The target was AF_1548, an uncharacterized protein from Archaeoglobus fulgidus, possibly represented here by just one domain. Its site combined loops and helices, with hydrophobic side chains lying among exposed backbone groups and charged residues.

Target sequence: MARLLEEHGFETKTNVIVQGNCVEQEIDVVAERDGERYMIECKFHNIPVYTGLKEAMYTYARFLDVEKHGFTQPWIFTNTKFSEEAKKYAGCVGIKLTGWSYPEKEGIEVLLESKGLYPITILRIDKEVLDELVRAGLVFCRDVVSAGEEKLREIGLSAKKAREVIAEAKKVIG

The starting minibinder had 64 residues in three helices: DISEKMFLLYNIHEVFYVSGDKEAEQKMLNEIKEKYGLKTDEEALKFADDVINIVREYVYAKHQ

Modelled complex:
Amino acid sequence: MARLLEEHGFETKTNVIVQGNCVEQEIDVVAERDGERYMIECKFHNIPVYTGLKEAMYTYARFLDVEKHGFTQPWIFTNTKFSEEAKKYAGCVGIKLTGWSYPEKEGIEVLLESKGLYPITILRIDKEVLDELVRAGLVFCRDVVSAGEEKLREIGLSAKKAREVIAEAKKVIG
Amino acid sequence: DISEKMFLLYNIHEVFYVSGDKEAEQKMLNEIKEKYGLKTDEEALKFADDVINIVREYVYAKHQ
Repeated sequence: MARLLEEHGFETKTNVIVQGNCVEQEIDVVAERDGERYMIECKFHNIPVYTGLKEAMYTYARFLDVEKHGFTQPWIFTNTKFSEEAKKYAGCVGIKLTGWSYPEKEGIEVLLESKGLYPITILRIDKEVLDELVRAGLVFCRDVVSAGEEKLREIGLSAKKAREVIAEAKKVIG
Repeated sequence: DISEKMFLLYNIHEVFYVSGDKEAEQKMLNEIKEKYGLKTDEEALKFADDVINIVREYVYAKHQ
């Protein structure tokens, strides 16, 4: 998640402990851009669920404890959809929301896709090649294209296979 | 719904292919079984493979 924000021009710090007015708060991501300093709560779930009102209210309460220590806005960054109640509350109290398909055309999937961050698991390539890429940390299609043929050969692919993998990755990212 | 399958693809990728965390893998299998009414780890793994294949075909078709 911090990588995704940095791709979009934010300066980030992760797992930051801040002494609030009442208690210490552990903040998942602190992001800064254009004079704004965000308290970001990351909510990631393996299966489709909704991020609801309780999570929004919890985030806002935490923001109030740290607001006077330089944070300008709370932000919930999630891979899930938001309930209508969470959206209404966030709009009322000023929580920035990014989730699956929310805001319209600004959801997490749009942010990922706009940077070519498609998982390499969708490539039409052999499992052995997939495993080599994962071991090398080349886990998105853009990573494969950016690495180039020479790097792929260094991790163990033949010249032919390296060119084929790069061609497949380019088809996916467009 | 292709949007939900894309969501699952990113998570399957992270948990099963990137993390190397067997505990996280089992947790996700259990969550898949509960959410989608599946009874065995084998069924959940098949479901995950099906998601990958469906998304793969969708993405490749989109770029032809």

All structures and outcomes were computed rather than measured, with binding predicted from a model's score for the interface. Each design was made from, and compared with, the best one so far, called the baseline.

## Design 1: F7M

Binder F7, in helix 1, lay against target N46, I47, P48, N79 and W100. Changing it to methionine slightly improved predicted binding, and F7M joined the baseline. M7 kept target P48 and W100 and added T80, so a flexible chain may have fitted between these loops more easily than a rigid ring.

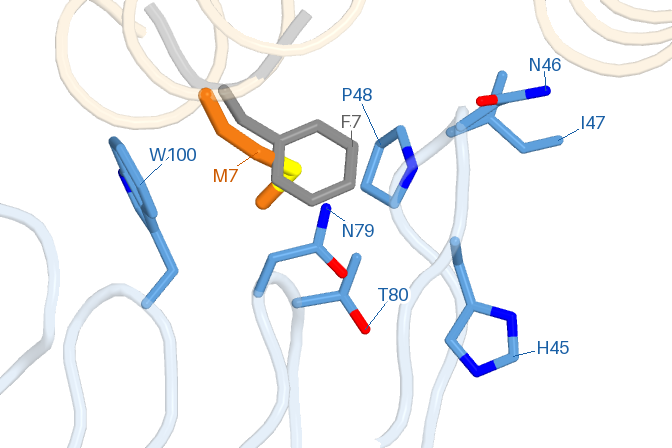
F7M beside target H45 to P48, N79, T80 and W100, with the old side chain gray, the new one orange and target residues blue. These views use one predicted model apiece and draw its polar contacts as dashes; only those that persist from model to model count as bonds in the text.

## Design 2: E31V

In helix 2, binder E31 hydrogen-bonded to target N46 and touched I47. With valine there, the modelled interface deteriorated, and the mutation was dropped. V31 made nonpolar contact with target I47 and P48, which probably could not repay the lost hydrogen bond.

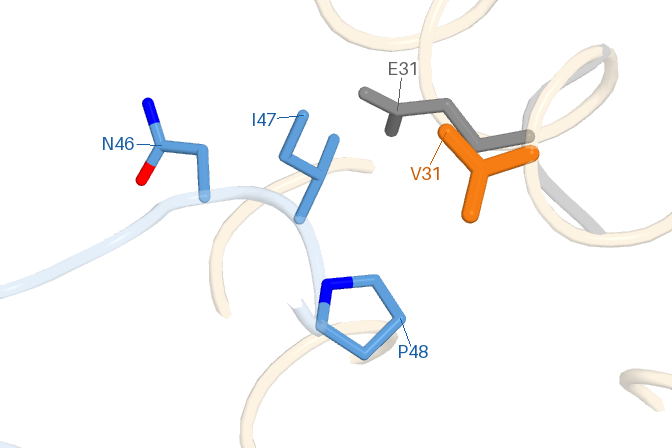
E31V next to target N46, I47 and P48.

## Design 3: R56Y

Binder R56, in helix 3, hydrogen-bonded to the backbone of target T121 and I122 and rested against I122 and R124. Tyrosine was predicted to be tolerated, but was not kept. Y56 gave up the backbone bonds, bonded to target E168 and reached V172, while binder E57 lost its salt bridge to target R124. The gains and losses apparently cancelled.

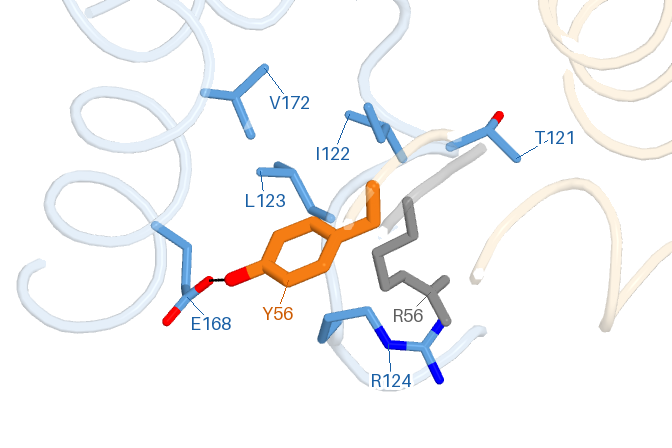
R56Y with target T121 to R124, E168 and V172.

## Design 4: H13Q

Glutamine replaced binder H13, a helix 1 residue that touched target P119, T121 and V139 and hydrogen-bonded to T121 and the V139 backbone. The design was superior by the score and became the baseline. Q13 preserved those bonds and added others to the backbone of target I120 and T121. Its flexible amide, both donor and acceptor, likely matched that backbone better.

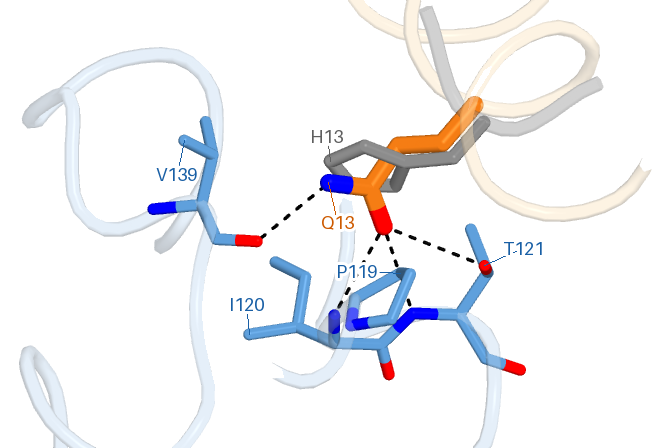
H13Q among target P119, I120, T121 and V139.

## Design 5: M6Y

Binder M6, in helix 1, leaned on target W100. Swapping it for tyrosine left predicted binding essentially unchanged, so methionine stayed. Y6 still met target W100 and also hydrogen-bonded to E113, but such a bond may gain little when it competes with water.

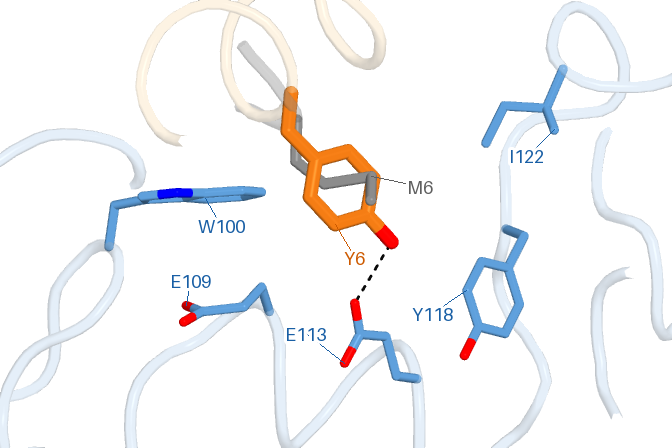
M6Y near target W100, E109, E113, Y118 and I122.

## Design 6: Q13F

Phenylalanine took the place of binder Q13, which hydrogen-bonded to target I120, T121 and V139. The mutation was predicted to be harmful and was discarded. F13 covered the same patch and extended to target V134, but its ring made no hydrogen bonds, probably leaving the target's polar groups without partners.

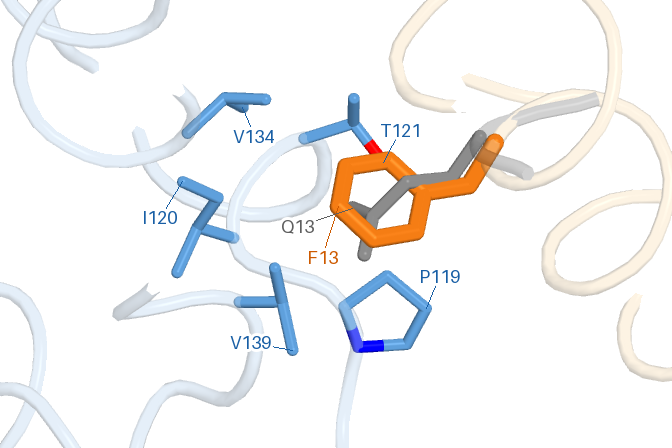
Q13F with target P119 to T121, V134 and V139.

## Design 7: M7H

Binder M7, nestled against target P48, T80 and W100, became histidine. Predicted binding was greatly reduced, and the baseline stood. H7 retained those neighbours, added target I47 and N79, and bonded to the N79 backbone, so the contacts alone did not explain the drop. Burying a polar ring may have been costly where nonpolar methionine and phenylalanine had both fitted.

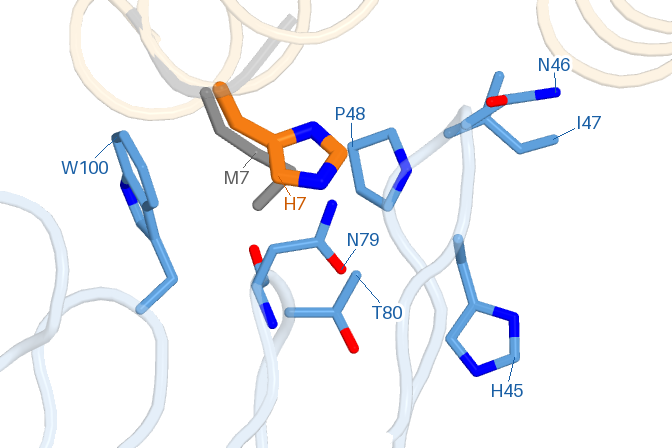
M7H amid target H45 to P48, N79, T80 and W100.

## Design 8: Q13F and V18I

This design again replaced the hydrogen-bonding binder Q13 with phenylalanine, and also put isoleucine at V18, which only grazed target V134 and V139 from helix 1. Together they were predicted to be harmless, and neither was adopted. F13 again lacked glutamine's bonds, while I18 settled against target V134 and V139. Since Q13F alone had been inferior, the larger I18 seemingly made up the loss, though it was never tried by itself.

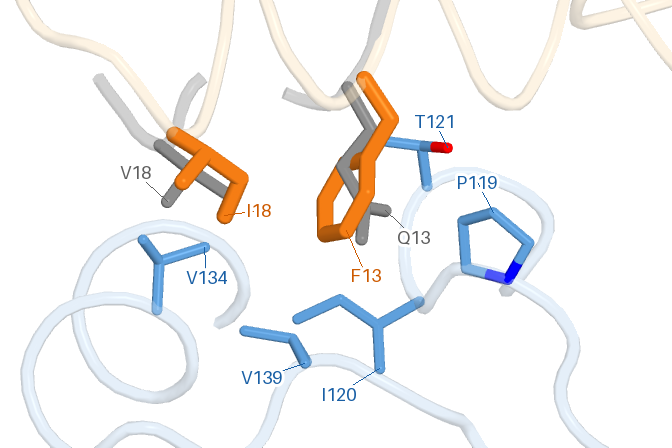
Q13F and V18I beside target P119 to T121, V134 and V139.

## Design 9: E31M

Binder E31, with its hydrogen bond to target N46 and contact with I47, was changed to methionine. The result was inferior by the score, and glutamate remained. M31 touched only target P48, and binder N11 lost its bond to target N79. Two differently shaped nonpolar residues had now fallen short, suggesting that glutamate's polar contact mattered.

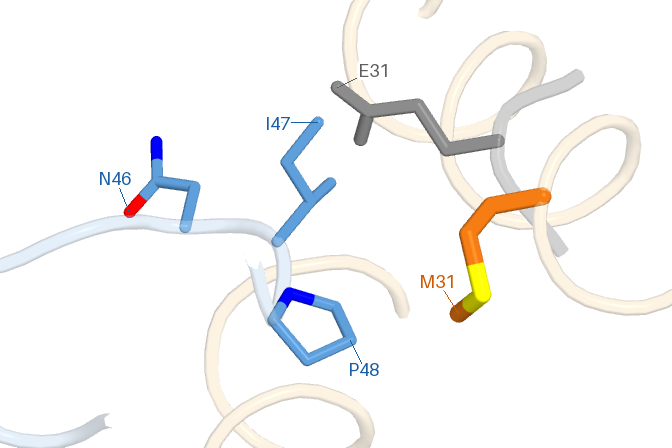
E31M alongside target N46, I47 and P48.

## Design 10: Y10W and K35R

Binder Y10, in helix 1, sat among target W100, L112, L117, P119 and F140 and hydrogen-bonded to the L117 backbone. Binder K35, in helix 2, touched target I47 and bonded to the P48 backbone. When they became tryptophan and arginine, the modelled interface deteriorated, and both mutations were dropped.

W10 added target Y118 but lost the L117 bond, whereas R35 preserved lysine's interactions. That made position 10 the likelier cause, although the pair could not prove it.

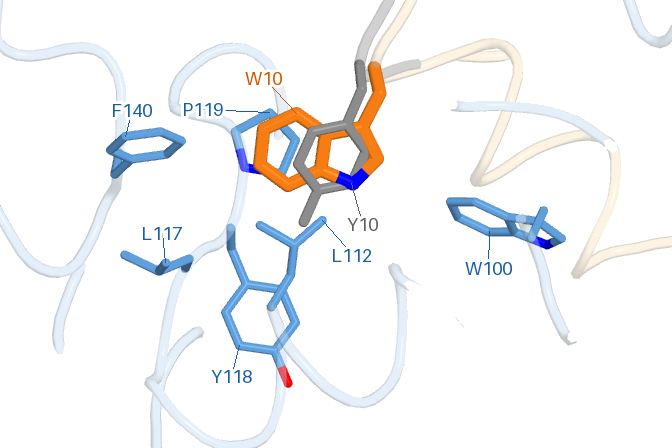
Y10W surrounded by target W100, L112, L117 to P119 and F140.

## Design 11: M28F and K35R

Binder M28, which met target N46 from helix 2, became phenylalanine, while K35, beside target I47 and P48, again became arginine. Predicted binding stayed about level, so the baseline held. F28 still met target N46, and R35 touched I47 and P48 without the backbone bond. This hinted that tryptophan had driven the previous loss, unless F28 masked a cost of R35.

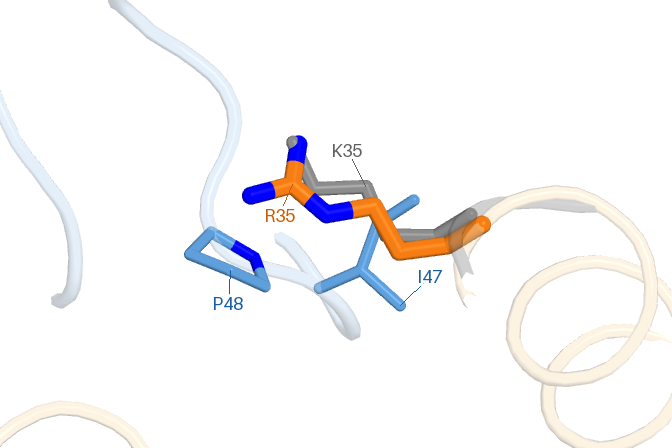
K35R next to target I47 and P48.

## Design 12: Y10M

Methionine replaced binder Y10, which filled the hydrophobic pocket around target W100 and L112 and bonded to L117. This was predicted to be severely damaging, and tyrosine stayed. M10 reached only target P119 and F140. Taken with the tryptophan result, this suggested that the pocket needed both an aromatic ring to fill it and a hydroxyl to meet the backbone.

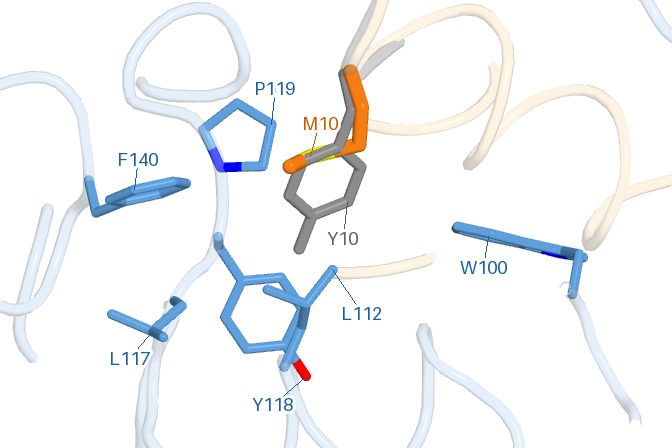
Y10M with target W100, L112, L117 to P119 and F140.

## Design 13: E4L

Binder E4, near the start of helix 1, rested on target P48. Leucine there was about equal by the score and was not retained. L4 only brushed target P48 and K81, so this position was probably too peripheral to reward a hydrophobic side chain.

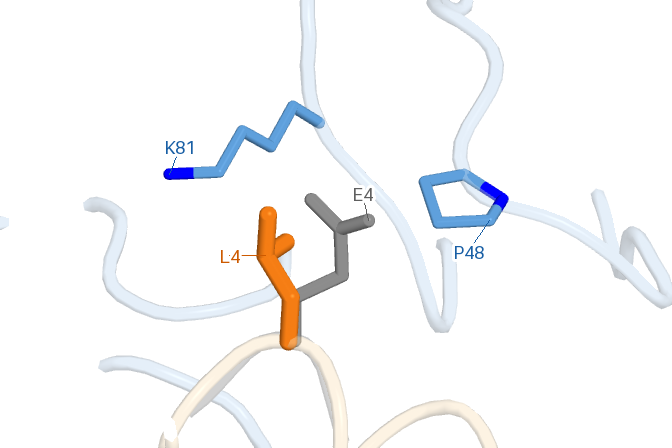
E4L near target P48 and K81.

## Design 14: L9A and M28F

Binder L9, in helix 1 against target P119 and I122, was shortened to alanine, and M28, against target N46, became phenylalanine. The pair was predicted to be slightly helpful, and both were kept. A9 scarcely reached target P119 and T121, while F28 stayed on N46. Binder M6 left target W100 and, along with binder Y10 and V59, gained contact with target Y118. The smaller residue may have let the helices settle differently, but neither mutation was tested alone.

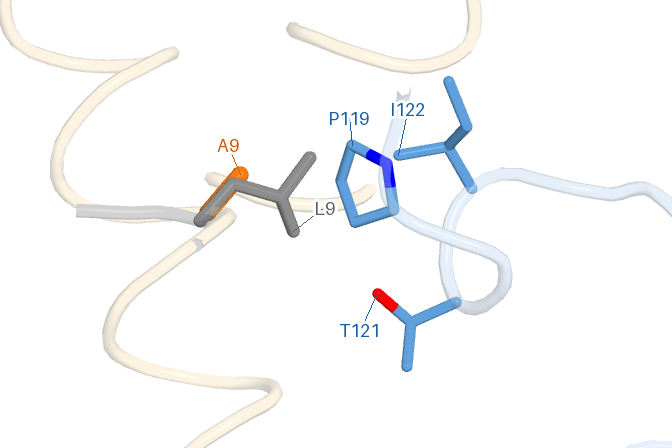
L9A beside target P119, T121 and I122.

## What the target wanted

Design 14 was the best overall, carrying F7M, L9A, H13Q and M28F. It was far superior to the start by the score, and its interface was predicted with confidence.

Final sequence: DISEKMMLAYNIQEVFYVSGDKEAEQKFLNEIKEKYGLKTDEEALKFADDVINIVREYVYAKHQ

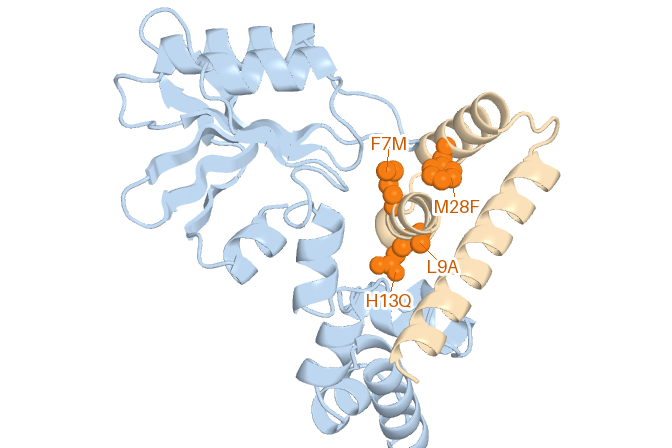
The final complex, with the target pale blue, the binder pale orange and the side chains that differ from the start as orange spheres.

The predictions favored an interface anchored by binder helix 1: tyrosine at position 10 to fill the hydrophobic pocket and bond to target L117, flexible nonpolar methionine at 7, and glutamine at 13 to pair with the target backbone. Binder N11, never varied, also bonded to the target loops. In helix 2, they favored glutamate at 31, facing target N46. Helix 3 covered target I122, R124 and V172, and accepted arginine or tyrosine at binder position 56. Alanine at 9 with phenylalanine at 28 gave a small edge, while positions 4 and 6 tolerated the replacements tried.

The predictions argued against histidine at 7, removing the ring at 10, and trading the hydrogen bonds at 13 or 31 for nonpolar contact alone.